# Shaping a minibinder against a DJ-1 family protein

On its target, a DJ-1 family protein from Bacillota, this binder covered a surface of short helices and loops, where a methionine and two phenylalanines lay beside a stretch of small and charged residues. All structures and binding effects described here were predicted by computation, and none was measured at the bench.

Target sequence: MVTIFLAQGFEEMEALAPLDLLRRAGIPVQTAAVTDSRLSADEKAADRLVVTGSHGVRFVCDLAAEQVTEEQMQMLVLPGGMPGTKHLGSSPLVDRWLRYAQQKGVFIGAICAAPSVLGEKGMLQDRSATAFPGFEPKGAICTGQGVVRDGQYITAKGAGVCIEFGLELVSCLAGEATARQIKEEIQCQR

Starting binder, 64 residues: GFNLDDFTAEEALALYARAFSAYMRTVQEVKERGEEEYSDETQAYLDELDDLMKASQKAYRSRV

Predicted structure:
């Protein structure tokens, strides 16, 4: 199971490309809505699964982030987006899941501004990583590459490399041959 | 409100990134102190950073 956390203002390409590509590989993927903790219980119940991206796409998530469980968890994914990344980085629930993943060796994918969230939490210390310019993760060795994997962490620059990011996530869970086959099937020329 | 009319797209993005970093650092520091809620002063600071991020994003989008 892969969990992609979505908050208001998420980057649509950076979330949906991994979602699409992981599902093409036959990997179970769920989208988990991260809501503002200041919403009342009635407000949360009414529309808690609907998240609007930074470019206006209204997306219906599979479940609320509070409903996510540890069972069969293989990977967490943090898309970027303004203000989506701020909401993910300030969520106590997302913080708890990131600590769980770090401790258990669950993969963590982060793209655009999201790698800076991992850096601020001390998770990328002395690791190779990348991010959107200006959001380089604290303590990381930034190589300037589009997509970087170092152990359980996969980081990427932004929307322009969202396909490559998703294919790297597929490679982590299903192997390089599967990722290469999907790359050809979707007509990716890079 | 912030007035960023004279900012280039590059300047607006850089300002956003700095405000974002300060915001995330503040959130992390409160957590490391074991605090469950923000003080009024901390919340006011976070609100100012959020306003700066919104203004910077608007300025950035108007240039690109």
């Amino acid at each position: 199971m892969v969990t992609i956390f979505l908050a208001q203002g998420f980057e649509e390409m950076e979330a949906l490309a991994p979602l699409d590509l992981l599902r093409r590989a036959g990997i179970p993927v769920q989208t988990a809505a991260v809501t503002d903790s200041r919403l009342s219980a009635d407000e949360k119940a009414a529309d808690r699964l609907v998240v609007t991206g930074s470019h206006g796409v209204r997306f219906v998530c599979d479940l609320a982030a509070e409903q996510v469980t540890e069972e069969q968890m293989q990977m967490l994914v943090l898309p970027g987006g303004m203000p989506g990344t701020k909401h993910l980085g300030s969520s106590p629930l997302v913080d708890r899941w990131l600590r769980y993943a770090q401790q258990k060796g669950v993969f963590i994918g982060a793209i655009c501004a999201a790698p800076s969230v991992l850096g601020e939490k001390g998770m990328l210390q002395d690791r190779s990583a990348t991010a959107f310019p200006g959001f380089e993760p604290k303590g990381a060795i930034c190589t300037g590459q589009g997509v970087v994997r170092d152990g359980q962490y996969i980081t990427a620059k932004g929307a322009g490399v969202c396909i490559e990011f998703g294919l790297e996530l597929v490679s982590c869970l299903a192997g390089e041959a599967t990722a290469r086959q999907i790359k050809e099937e979707i007509q990716c020329q890079r | 409100g912030f007035n960023l009319d004279d900012f280039t797209a590059e300047e607006a993005l850089a300002l956003y990134a700095r405000a974002f970093s300060a915001y995330m650092r503040t959130v992390q520091e409160v957590k490391e102190r074991g605090e469950e809620e923000y003080s009024d002063e901390t919340q006011a600071y976070l609100d100012e950073l959020d306003d700066l991020m919104k203004a910077s994003q608007k300025a950035y989008r108007s240039r690109v």

The binder's first helix laid Leu13, Tyr16, Ala17 and Phe20 across the target's nonpolar patch of Met82, Phe132 and Phe135, then ran on toward target Asp95. Its second helix reached target Ser54 and Met82. Both helices contacted target Lys86.

Each trial mutated the best binder so far, called the parent. Mutations always refer to the binder.

## Trial 1

Ala17 to Val, Phe20 to Thr, Met24 to His and Arg25 to Lys were together predicted to diminish binding greatly. The variant could not be placed reliably on the target. In the parent, Ala17 and Phe20 had rested on target Phe135, and Phe20 and Met24 on target Lys86. Making this nonpolar face more polar was a plausible cause, though no single mutation could be blamed.

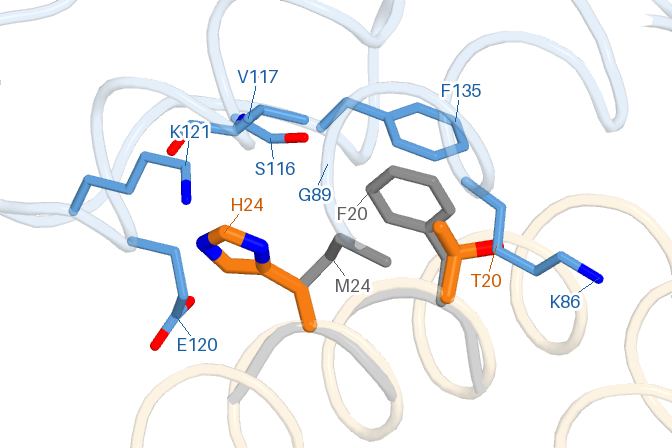
Phe20 to Thr and Met24 to His, overlaid on the parent's pose, with old side chains gray, new ones orange and target residues, including Lys86, Glu120 and Phe135, blue. Here and below, any dashes link polar atoms that lie close in one sampled model; only those that persist from model to model count as bonds in the text.

## Trial 2

Tyr16 to Met, Ala17 to Trp, Val27 to Ser and Arg61 to Asn sharply diminished predicted binding, leaving the binder's position uncertain. Tryptophan may have been too bulky where alanine had met target Phe135. The other mutations also put contacts with target Met82, Ser90 and Ser54 at risk.

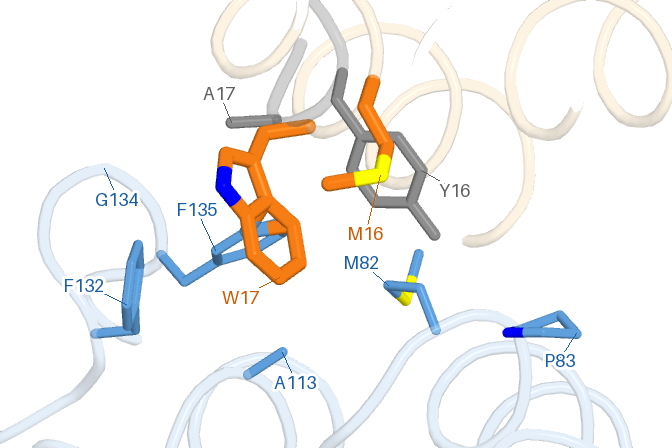
Ala17 to Trp and Tyr16 to Met beside target Met82, Phe132 and Phe135.

## Trial 3

Ser21 to Lys, Lys31 to Phe, Asp51 to Glu and Lys54 to Glu were predicted to boost binding, and all four passed into the new parent.

Binder Ser21 had only grazed target Glu120, whereas the longer lysine lay against target Phe135 and hydrogen-bonded to the backbone of the adjacent Gly134. Binder Lys31 had formed a salt bridge with target Asp95, but close to the like charge of target Arg99. Phenylalanine gave up the bridge, avoided that likely repulsion and spread over target Ser90, Ser91, Pro92 and Asp95. Binder Gln28 also gained a hydrogen bond to target Lys121.

Binder positions 51 and 54 made no lasting contact before or after, so the gain probably arose on the first helix.

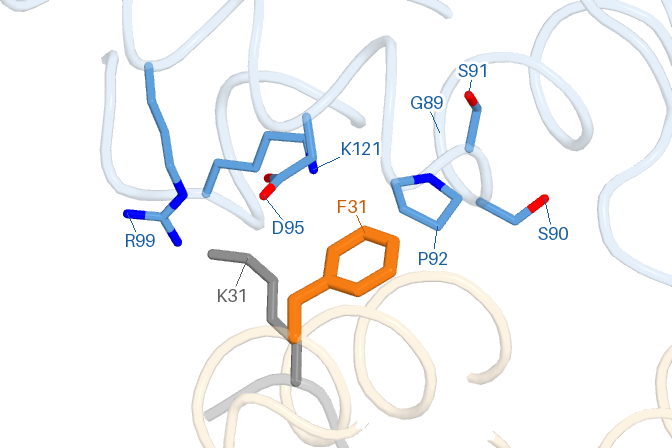
Lys31 to Phe among target Ser90, Pro92, Asp95 and Arg99.

## Trial 4

Combining Leu13 to Ile, Asp47 to Ala, Asp50 to Lys and Arg61 to Glu was predicted to diminish binding severely. No dependable complex emerged. In the parent, Leu13 had touched target Phe132, Asp47 had paired with target Arg38, and Asp50 had bridged target Arg38 and Lys86. Removing both acids and adding a lysine probably set positive charges against one another.

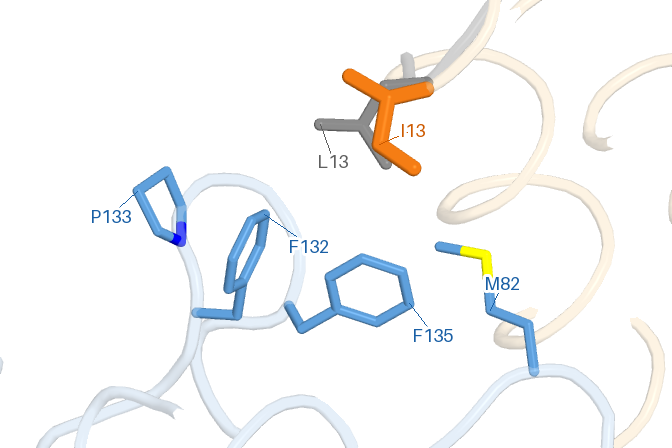
Leu13 to Ile, overlaid on the parent's pose, near target Met82, Phe132 and Phe135.

## Trial 5

With Leu13 to Phe, Lys21 to Val, Tyr23 to Gln and Met24 to His, predicted binding diminished steeply. The new Phe13 reached more of the nonpolar patch, and His24 hydrogen-bonded to the backbone of target Lys86. However, valine lost the lysine's hold on target Gly134 and Phe135, and the binder's second helix lost backbone hydrogen bonds to target Met82 and Ser54. The added contacts apparently could not repay these losses.

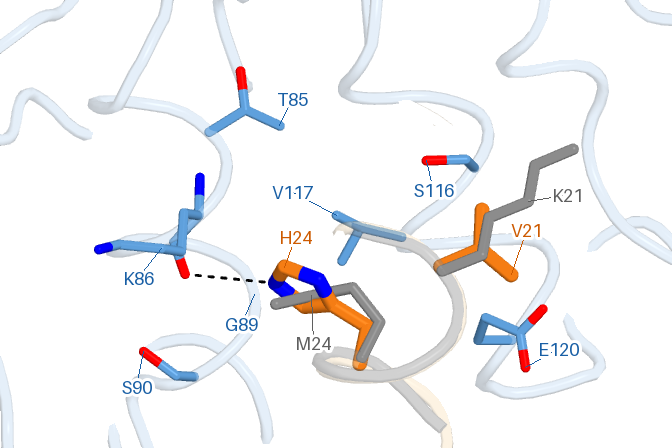
Met24 to His and Lys21 to Val with target Lys86, Gly89 and Glu120.

## Trial 6

On its own, Gln28 to Arg was predicted to diminish binding. Glutamine had sat against target Glu120 and Lys121, hydrogen-bonding to the latter. Arginine found a salt bridge with target Asp95 but brought its charge near target Arg99 and Lys121, while binder Lys21 let go of target Gly134 and Phe135. An acid with basic neighbors seemed a costly partner to reach for.

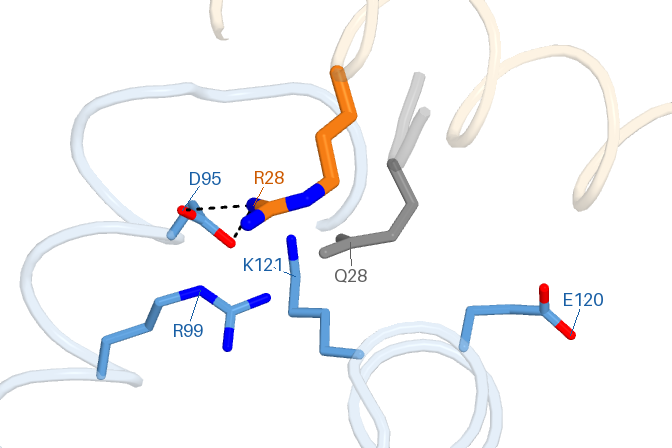
Gln28 to Arg amid target Asp95, Arg99, Glu120 and Lys121.

## Trial 7

Arg61 to Phe left predicted binding essentially unchanged, and the parent was kept. Arginine had hydrogen-bonded to the target backbone at Ser54 and Met82, while phenylalanine found no stable partner. Those bonds near the binder's end therefore appeared to contribute little.

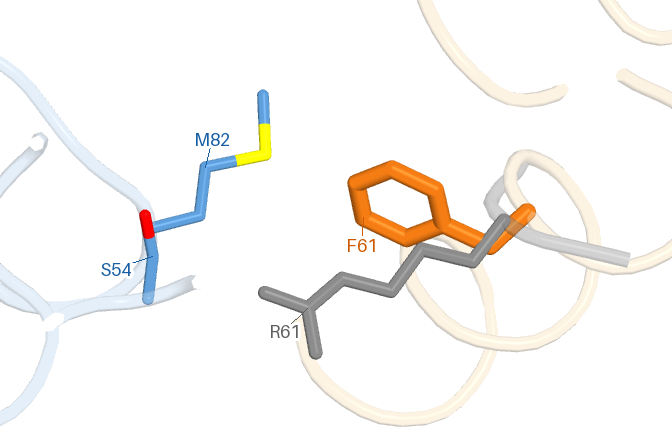
Arg61 to Phe with target Ser54 and Met82.

## Trial 8

Tyr16 to Leu, Lys21 to Asn, Asp47 to Tyr and Gln57 to Ile made little difference to predicted binding and were not adopted. Leucine kept target Phe135 but left target Met82, which binder Phe20 now reached. Asparagine hydrogen-bonded to target Ser116 in place of Gly134. Tyrosine gave up the salt bridge to target Arg38, and isoleucine stayed against Met82 without a hydrogen bond. Gains and losses may have canceled.

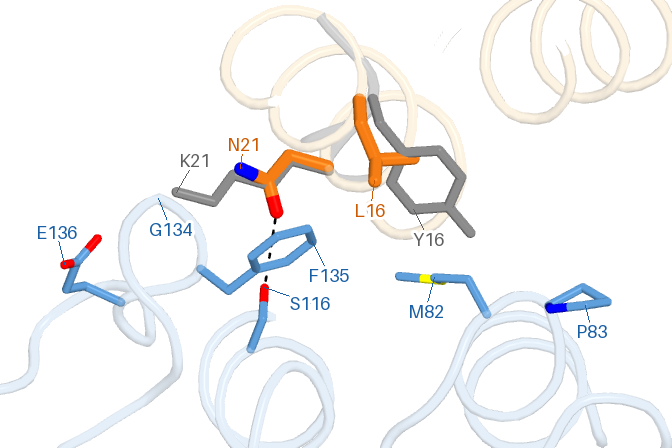
Lys21 to Asn and Tyr16 to Leu near target Met82, Ser116, Gly134 and Phe135.

## Trial 9

Leu46 to Tyr was predicted to diminish binding. Neither side chain at this second-helix position touched the target consistently, so the contacts did not explain the result.

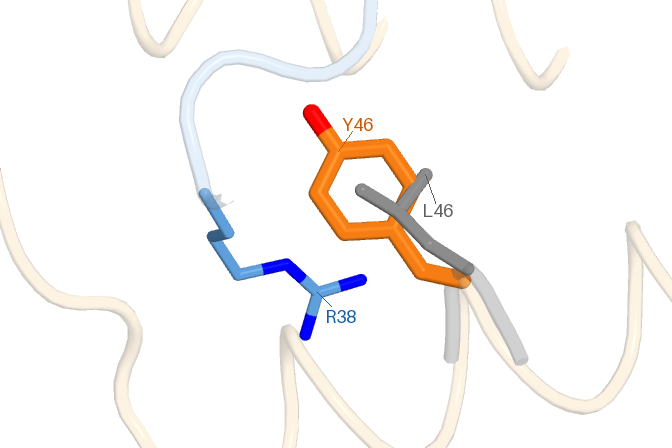
Leu46 to Tyr with target Arg38.

## Trial 10

The set Phe20 to Gln, Leu46 to Ser, Gln57 to Trp and Arg61 to Glu was predicted to diminish binding drastically, and gave no trustworthy placement. It removed the ring that had lain on target Thr85, Lys86 and Phe135, along with the side chains bonded to the backbone of target Met82. As in trial 1, losing binder Phe20 was a reasonable but unproven suspect.

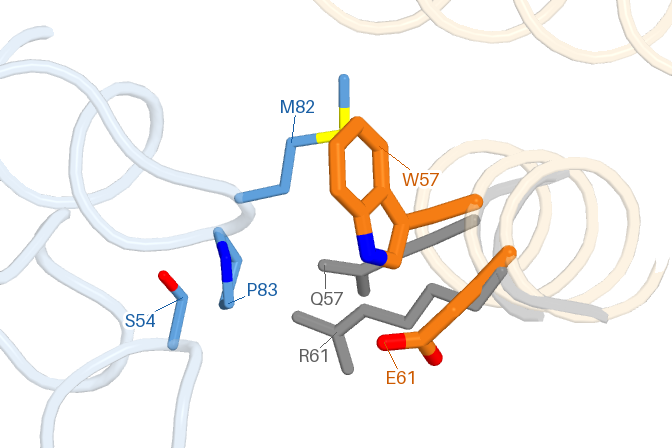
Gln57 to Trp and Arg61 to Glu, overlaid on the parent's pose, by target Ser54, Met82 and Pro83.

## Trial 11

After Tyr16 to Leu, Asp47 to Tyr, Asp50 to Gln and Arg61 to Leu, predicted binding held about level, so the parent stayed. Both acids' salt bridges and the arginine's hydrogen bonds disappeared, although Gln50 hydrogen-bonded to target Lys86. Meanwhile binder Phe20 gained contact with target Met82 and Ser116, which may have compensated.

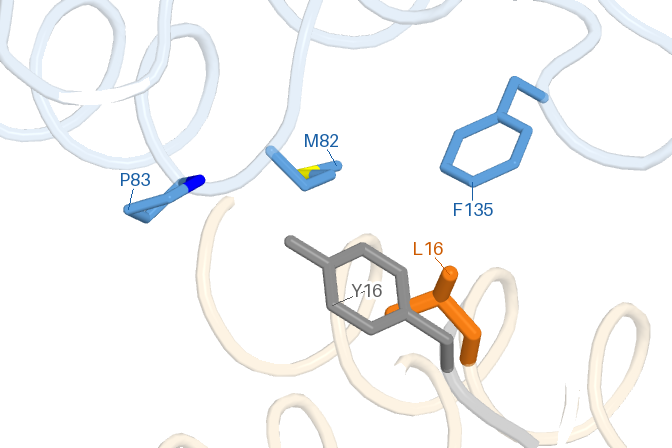
Tyr16 to Leu beside target Met82, Pro83 and Phe135.

## Trial 12

The single mutation Phe31 to Ser diminished predicted binding. Serine kept none of the ring's contacts with target Ser90, Ser91, Pro92 and Asp95, and nearby binder Gln28 lost its hydrogen bond to target Lys121. This suggested that the broad ring anchored its end of the helix and steadied its neighbor.

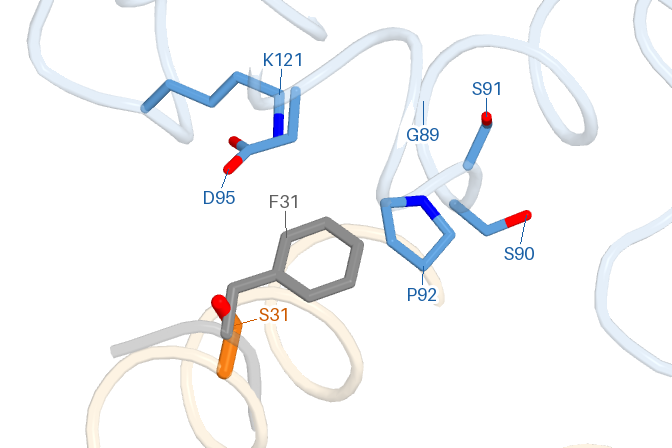
Phe31 to Ser facing target Ser90, Pro92, Asp95 and Lys121.

## Trial 13

Made alone, Tyr16 to Leu was predicted to boost binding, and this variant became the parent. Tyrosine had touched target Met82 and Phe135, and leucine retained only Phe135. Yet binder Phe20 added target Met82 and Ser116, and binder Asp50 settled against target Lys86. The smaller side chain probably let its neighbors seat more closely.

The same mutation had appeared in trials 8 and 11, where its companions presumably offset its benefit.

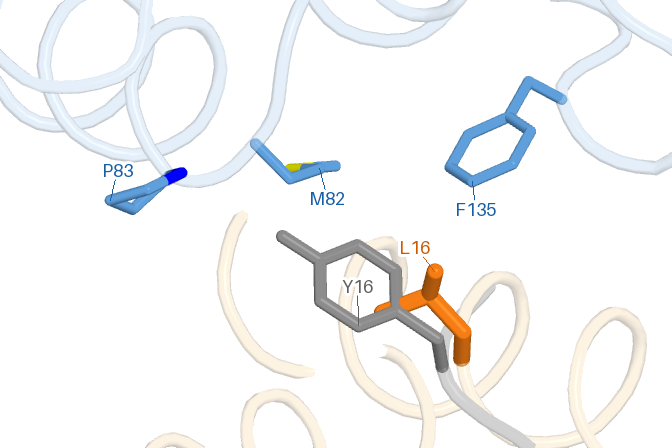
Tyr16 to Leu with target Met82, Pro83 and Phe135.

## Trial 14

Phe31 to Leu, Tyr38 to Ile, Gln57 to Arg and Tyr60 to Leu were predicted to diminish binding by a wide margin. Leu31 still met target Pro92 and Asp95 but missed Ser90 and Ser91. Target Arg38 lost both its contact with Tyr38, in the binder's loop, and its hydrogen bond with binder Tyr23. The new Arg57 touched target Met82 without bonding to its backbone. Losses at these separate sites probably added up.

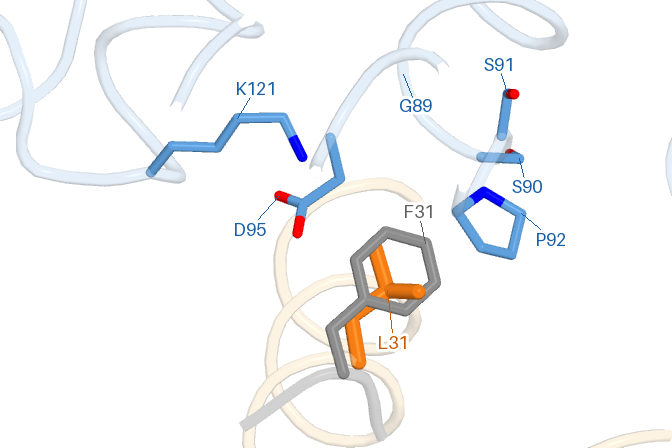
Phe31 to Leu near target Ser90, Ser91, Pro92 and Asp95.

## Trial 15

Together, Tyr23 to Phe, Phe31 to Lys, Gln43 to Asp and Asp50 to Thr diminished predicted binding. The new Asp43 formed a salt bridge with target Arg38, but Phe23 lacked the hydroxyl to bond to that arginine, and Thr50 only brushed it and target Lys86. Binder Lys31 again paired with target Asp95 near target Arg99. As in trial 6, a positive charge there may have been a poor trade, though this trial did not isolate it.

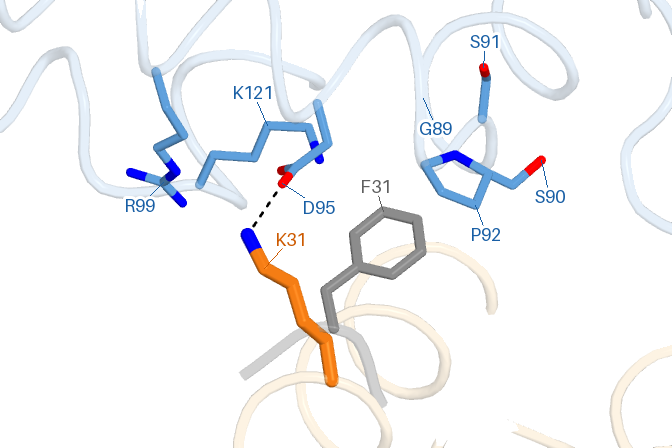
Phe31 to Lys among target Pro92, Asp95 and Arg99.

## Trial 16

By itself, Asp50 to Lys was predicted to diminish binding greatly, with no credible docking arrangement remaining. Aspartate had bridged target Arg38 and Lys86, so lysine probably turned attraction into repulsion. Neutral glutamine and threonine had been tolerated better, albeit alongside other mutations, suggesting that reversing the charge cost more than removing it.

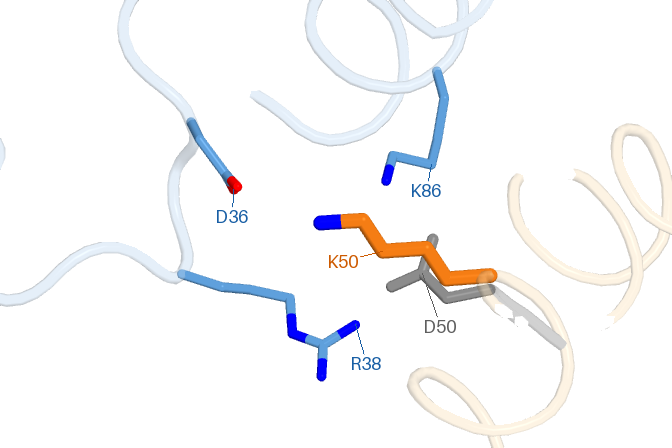
Asp50 to Lys, overlaid on the parent's pose, with target Asp36, Arg38 and Lys86.

## Trial 17

Phe20 to Asp diminished predicted binding severely. The ring had contacted target Met82, Thr85, Lys86, Ser116 and Phe135 at the center of the interface. With aspartate, the binder adopted a different pose in which this residue merely skimmed target His55 and Met82. A short, charged side chain presumably could neither fill the site nor afford to shed its water there.

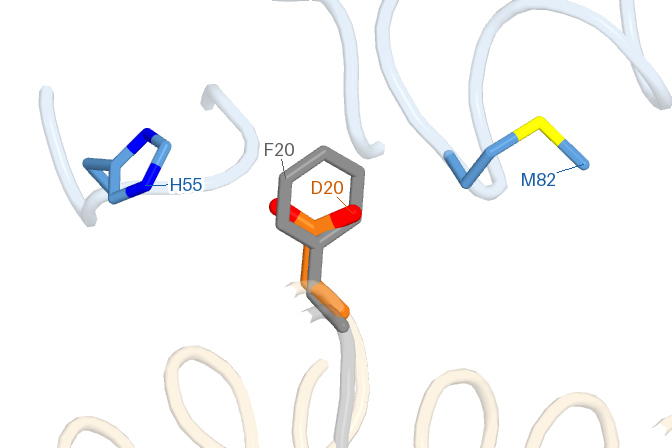
Phe20 to Asp, with the parent overlaid on the new pose, near target His55 and Met82.

## The resulting design

The best design came from trial 13 and was predicted to bind far better than the starting binder. It carried Tyr16 to Leu, Ser21 to Lys, Lys31 to Phe, Asp51 to Glu and Lys54 to Glu.

Final sequence: GFNLDDFTAEEALALLARAFKAYMRTVQEVFERGEEEYSDETQAYLDELDELMEASQKAYRSRV

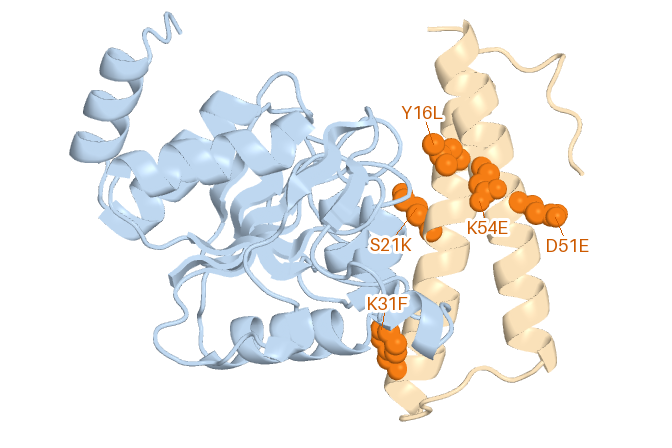
The final complex, with the target pale blue, the binder pale orange and side chains that differ from the start as orange spheres.

## What this target wanted from a binder

The predictions favored two aromatic anchors on the binder's first helix: Phe20 among target Met82, Lys86 and Phe135, and Phe31 across target Ser90, Ser91, Pro92 and Asp95. They preferred leucine to tyrosine at binder position 16, and neutral glutamine to arginine at 28. Small Ala17, long Lys21 and nonpolar Met24 completed that face, though none was tested alone.

On the second helix, the predictions favored an acid at position 50, facing target Arg38 and Lys86, with binder Asp47 and Tyr23 as likely support. Binder Arg61 appeared replaceable.

The changes to avoid, by these predictions, were an acid at binder position 20, a small polar residue at 31, tyrosine at 46, and positive charge at 28, 50 and probably 31, where the target already presented basic side chains.